# Designing a minibinder against a lytic transglycosylase

The target is a lytic transglycosylase from Burkholderiales, or possibly one domain of it. Enzymes of this family cleave the peptidoglycan of the bacterial cell wall.

Target sequence: MDASVFLALALACAPQVHTHTAHALVSVESAFNPWAIGVVGGALVRQPRHRAEALATARALQAAGWNFSVGLGQINVGNFERLGLTLDSAFEPCTNLTAMQSVLAECFDRARAPAATATATMTTTTPPPVDQTALRQALSCYYSGNFATGFRHGYVRKVVAAAGTASLVASRAIPPAQPKEKT

Starting binder, a helical protein of 63 residues: MSEKMLFYSAQLLIMAPKPGMSLEEIREYIEREIENIARREGLSEEEYEELMEFLEELMEELE

Predicted structure:
Amino acid sequence: MDASVFLALALACAPQVHTHTAHALVSVESAFNPWAIGVVGGALVRQPRHRAEALATARALQAAGWNFSVGLGQINVGNFERLGLTLDSAFEPCTNLTAMQSVLAECFDRARAPAATATATMTTTTPPPVDQTALRQALSCYYSGNFATGFRHGYVRKVVAAAGTASLVASRAIPPAQPKEKT
Amino acid sequence: MSEKMLFYSAQLLIMAPKPGMSLEEIREYIEREIENIARREGLSEEEYEELMEFLEELMEELE
């Protein structure tokens, strides 16, 4: 998808995520492909080329009981019920980005909790407005649901590196993004 | 292609082979899956040929 179209959607549909962070996350998750499908424990012969093929593929995966993630933010099917998503709505770019924001906000909440902080490598229990440690922990949580696997698998490093690639767009310090507590 | 046939063609995409398979190995795997679908769902000759056409287009795309 075109960069200007993505930025407009991110501002409209995920306003609580700094656009710099949203850009980095989506670049790593789907390469800005709104039809992207990631299969846990499997692979597709190729990615869907358009919405009709994406829906048919997702329906077939669901019928066969696969674990998979869809769209710009790679929203996992296990999150659909609590996010109010269907396969159809999850491929809508705006809806997917809103879901991405919700998952990331939940992960921010968890990263700031004392028990989660003790699990991750942290330097403080205070919840500052801009906390790069909590952001990185939230990215690991977004990837895997825990604060460790996203670091071990290199996911957090990949997203942070992609954010550096997008720095010309933001051209500033740490993004002021806030987790669920600000929604 | 009908929604039914789109669903079956999508199943062929999901039955993705292991990483590192050759194009010939991928073709053979998908041909076997087409035969399995045809038997399981009782596909007509026309429906079978439609999946075989999808396979040929897919193999050209992967080249």

The site on the target combines a loop (A43, L44, V45, R46 and R49) with a helical surface (A52, E53, A56, T57, A60, L61 and A64). All structures here are predictions, and every outcome is computed from them rather than measured. Each mutant is built on, and compared with, the parent sequence, meaning the best design so far.

## 1. L13F

What happens when L13F puts an aromatic ring in the binder's first helix?

Result: The mutant ranks worse and is dropped. Neither it nor the starting design can be placed reliably on the target, so contacts cannot explain the difference.

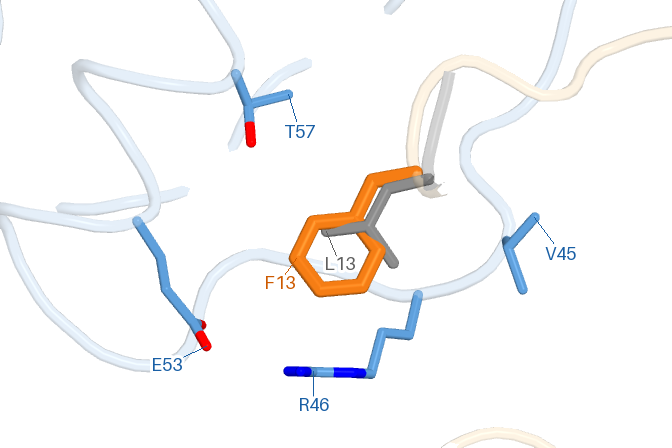
L13F is shown with target V45, R46, E53 and T57, with the old side chain in gray, the new one in orange and target residues in blue. Throughout, dashed lines are the polar contacts of just the one model drawn; the text follows the consensus of the predictions, so the two can differ.

## 2. L62Q

Does it matter if L62Q makes the end of the binder's third helix more polar?

Result: The edit is predicted to be neutral, and leucine stays. With the binding mode still uncertain, this says little about what the position needs at an interface.

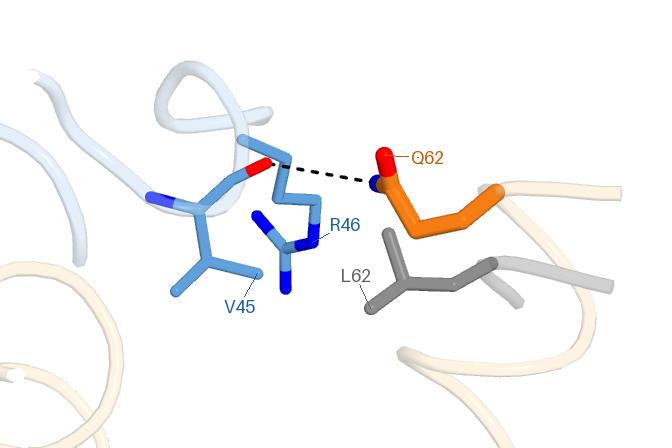
L62Q is shown with target V45 and R46.

## 3. F7Y

F7Y adds a hydroxyl to a ring in the binder's first helix. What follows?

Result: The ranking is about the same, so the edit is not kept. The added hydrogen-bonding group leaves the binder without a well-defined placement.

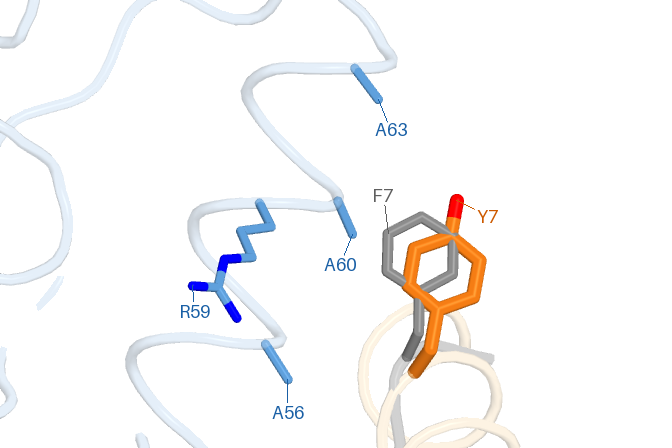
F7Y is shown with target A56, R59, A60 and A63.

## 4. F7A/Q11Y

What if F7A/Q11Y removes that ring and introduces another one helical turn along?

Result: The pair underperforms in silico and is discarded. There is no dependable complex to inspect, and the effects of the two edits cannot be separated.

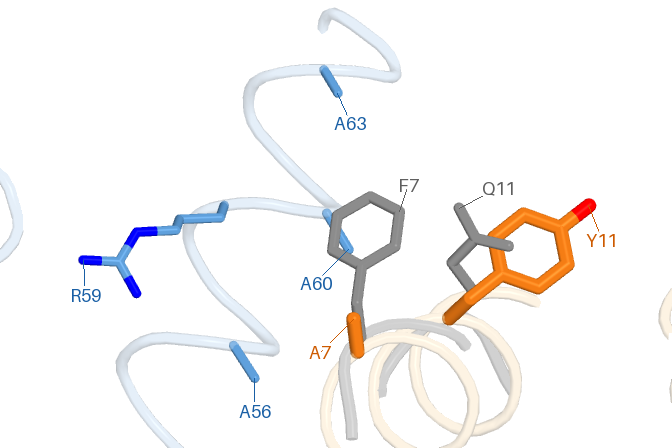
F7A/Q11Y is shown with target A56, R59, A60 and A63.

## 5. A10G

How does the binder respond when A10G removes a methyl group from its first helix?

Result: The calculation is essentially indifferent, and alanine stays. Glycine generally destabilizes helices, but no penalty is evident while the docking remains unresolved.

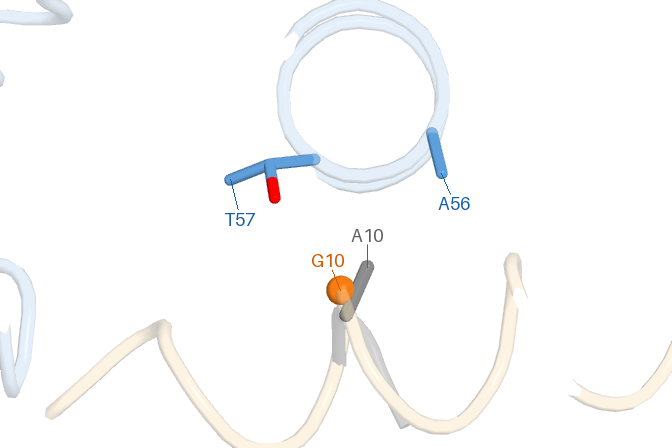
A10G is shown with target A56 and T57.

## 6. Y29R

Y29R exchanges a ring in the binder's second helix for a flexible, positively charged side chain. How does it fare?

Result: This mutant ranks better and becomes the parent sequence. The binder now has a credible placement, although its R29 makes no consistent contact with the target. The effect may be indirect, perhaps through stabilizing the glutamate-rich binder's own fold.

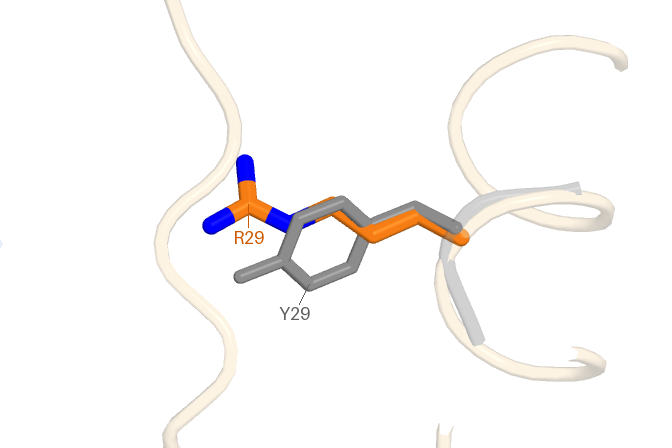
Y29R is shown with no target residue near enough to draw.

## 7. L6F

What does extra hydrophobic bulk do early in the binder's first helix, as in L6F?

Result: The edit is disfavored by the calculation and set aside. Binder L6 rests against target A52 and A56, whereas phenylalanine lies against H50 and A52 and loses A56. Leucine seems to fit the small alanine side chains better than a rigid ring does.

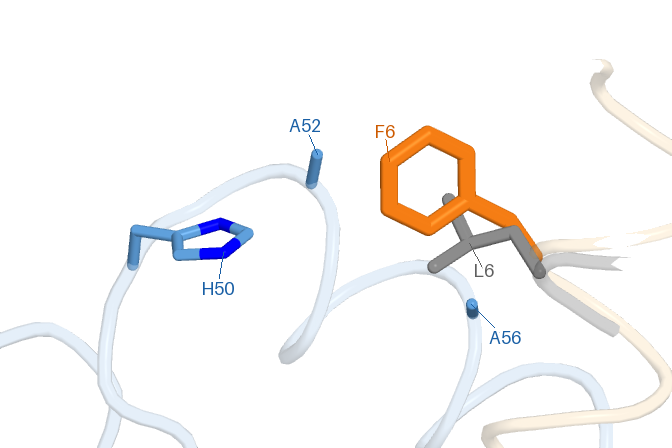
L6F is shown with target H50, A52 and A56.

## 8. L6E

And if L6E places a negative charge at the same position?

Result: The mutant ranks worse, so leucine remains. Its packing on target A52 and A56 gives way to glancing contacts with H50, A52, E53 and A56. A carboxylate is probably a poor cover for nonpolar alanines, and target E53 may also repel it.

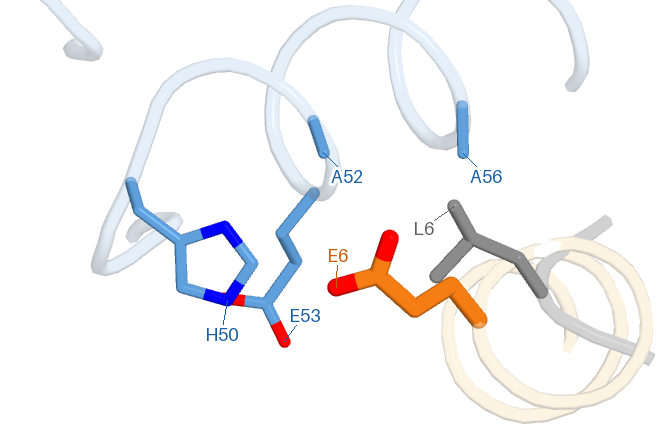
L6E is shown with target H50, A52, E53 and A56.

## 9. L6N/F54Y

What comes of L6N/F54Y, which pairs a neutral amide there with a new hydroxyl in the binder's third helix?

Result: The combination is predicted to be strongly deleterious and is rejected. In the parent sequence, binder L6 covers target A52 and A56, while binder F54 only grazes target R46 and E53. The mutant no longer docks convincingly. Losing leucine is a plausible cause, given the other edits at position 6, but F54Y may contribute.

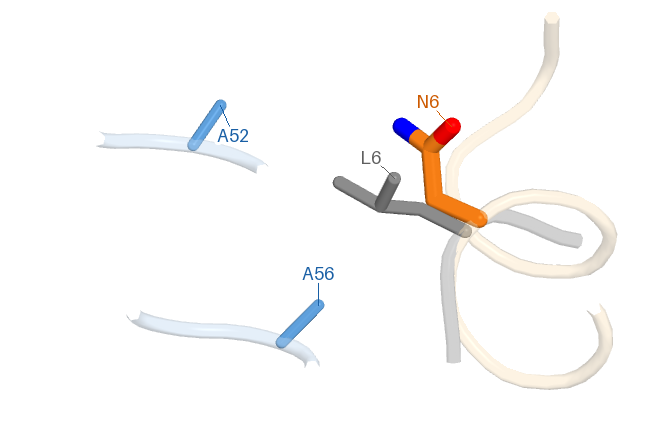
L6N is shown with target A52 and A56.

## 10. L13Y/M15N

L13Y/M15N puts tyrosine in the binder's first helix and asparagine in the following loop. What is the effect?

Result: The mutant ranks far worse and is not carried forward. Binder L13 had a backbone hydrogen bond to target V45 and packed against R46 and E53, while binder M15 merely brushed V45. After the edits, no reliable placement survives. Tyrosine may be too bulky, in line with L13F, though M15N is never tested alone.

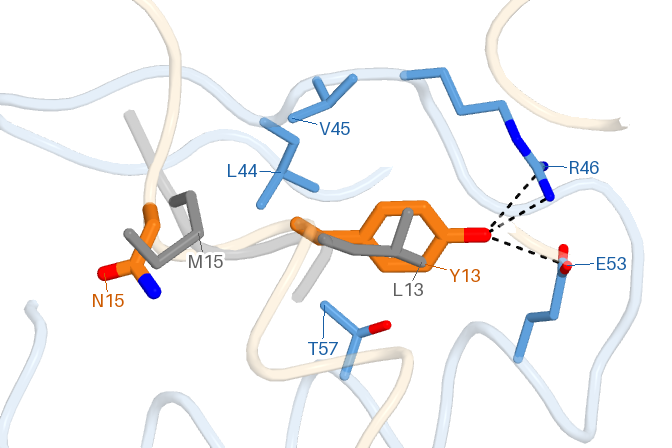
L13Y/M15N is shown with target L44, V45, R46, E53 and T57.

## 11. A16G

What happens when A16G removes a methyl group from that binder loop?

Result: The edit is favored by the calculation and joins the parent sequence. Alanine makes only faint contact with target A43, whereas glycine forms a hydrogen bond with it, backbone to backbone. Glycine allows backbone angles that are costly for other residues, which probably lets the two loops align.

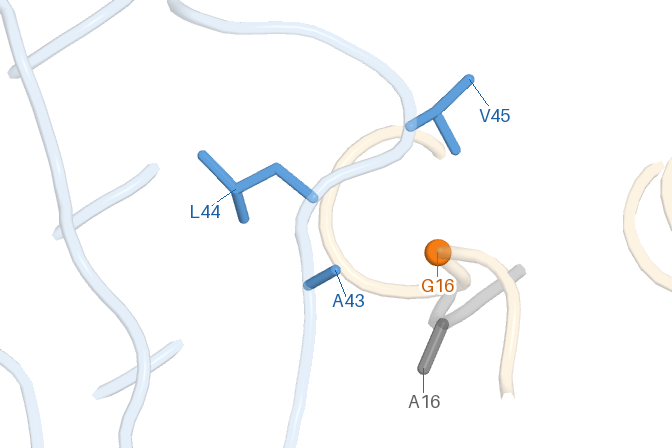
A16G is shown with target A43, L44 and V45.

## 12. E57D

Does shortening an acidic side chain in the binder's third helix, through E57D, change anything?

Result: The mutant ranks about level with the parent sequence and is not adopted. Neither acid engages the target consistently. Elsewhere, binder I14 gains packing against target L44, without an evident benefit.

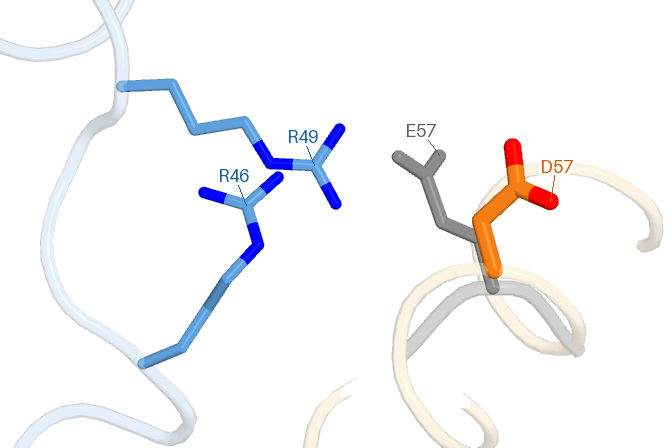
E57D is shown with target R46 and R49.

## 13. S9A/M21E

How does S9A/M21E fare, with alanine in the binder's first helix and glutamate in the loop beyond?

Result: It outperforms the parent sequence in silico, and both edits are kept. Neither position holds a lasting target contact before or after. Binder I14 gains packing on target L44, but that also happens with the neutral E57D, so it is an incomplete explanation. Alanine may steady the helix, or glutamate may suit an exposed loop; neither can take sole credit.

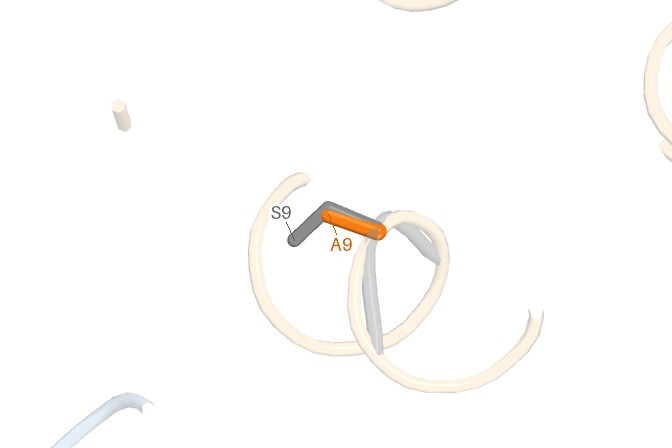
S9A is shown with no target residue within drawing range.

## 14. I14V

I14V trims one carbon from a side chain at the end of the binder's first helix. What does that do?

Result: The mutant ranks far worse, and isoleucine is retained. Binder I14 packs against target L44, A60 and L61, bridging loop and helix. Valine keeps L44 and L61 but loses A60, which suggests that this hydrophobic patch needs to be filled closely.

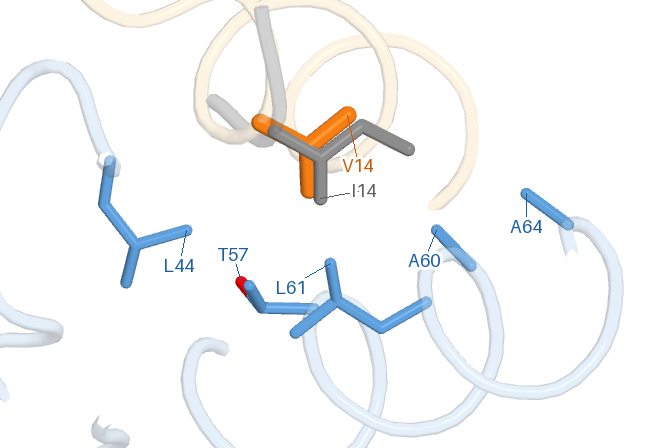
I14V is shown with target L44, T57, A60, L61 and A64.

## 15. L13I/E61W

What about L13I/E61W, which moves a side-chain branch in the binder's first helix and replaces an acid with tryptophan in its third?

Result: Together the edits are predicted to be neutral, and the parent sequence stands. Binder I13 preserves the backbone bond to target V45 and the packing on E53, while trading R46 for L44. Binder W61 still lies against target R46 but gives up the salt bridge to R49. Gains and losses may cancel, or both edits may matter little.

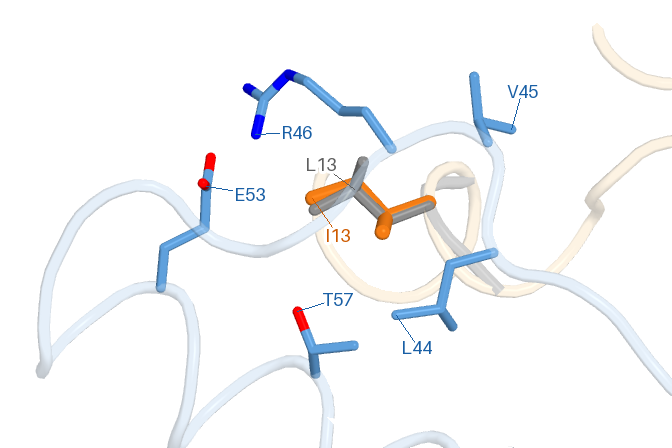
L13I is shown with target L44, V45, R46, E53 and T57.

## What this target wants from a binder

The best design carries S9A/A16G/M21E/Y29R. It ranks far better than the start, and its interface is predicted with confidence.

Final sequence: MSEKMLFYAAQLLIMGPKPGESLEEIRERIEREIENIARREGLSEEEYEELMEFLEELMEELE

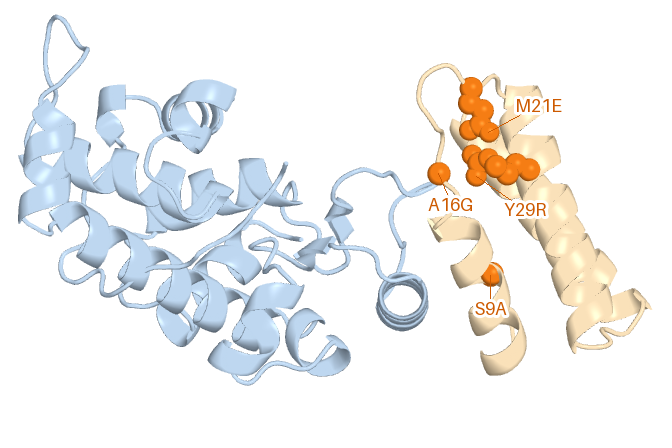
The whole final complex is shown with the target in pale blue, the binder in pale orange and side chains that differ from the start as orange spheres.

The predictions favor an aliphatic face on the binder's first helix. Binder L6 covers target A52, E53 and A56, and binder A10 sits against A56. Binder L13 packs on target R46 and E53, while binder I14 reaches L44, A60 and L61. Backbone hydrogen bonds fasten the target loop, from binder L13 to target V45 and from binder G16 to target A43, with glycine preferred over alanine at position 16.

On the binder's third helix, L58 and L62 pack against target V45, and binder E61 lies along target R46 and pairs with R49. The evidence that these exact side chains are needed is weaker. Away from the contacts, the calculation favors binder R29, and A9 together with E21.

The predictions argue for keeping leucine at binder position 6, isoleucine at 14 and a branched aliphatic residue at 13. They argue against aromatic or polar replacements at 6, a shorter side chain at 14 and, more tentatively, a ring at 13.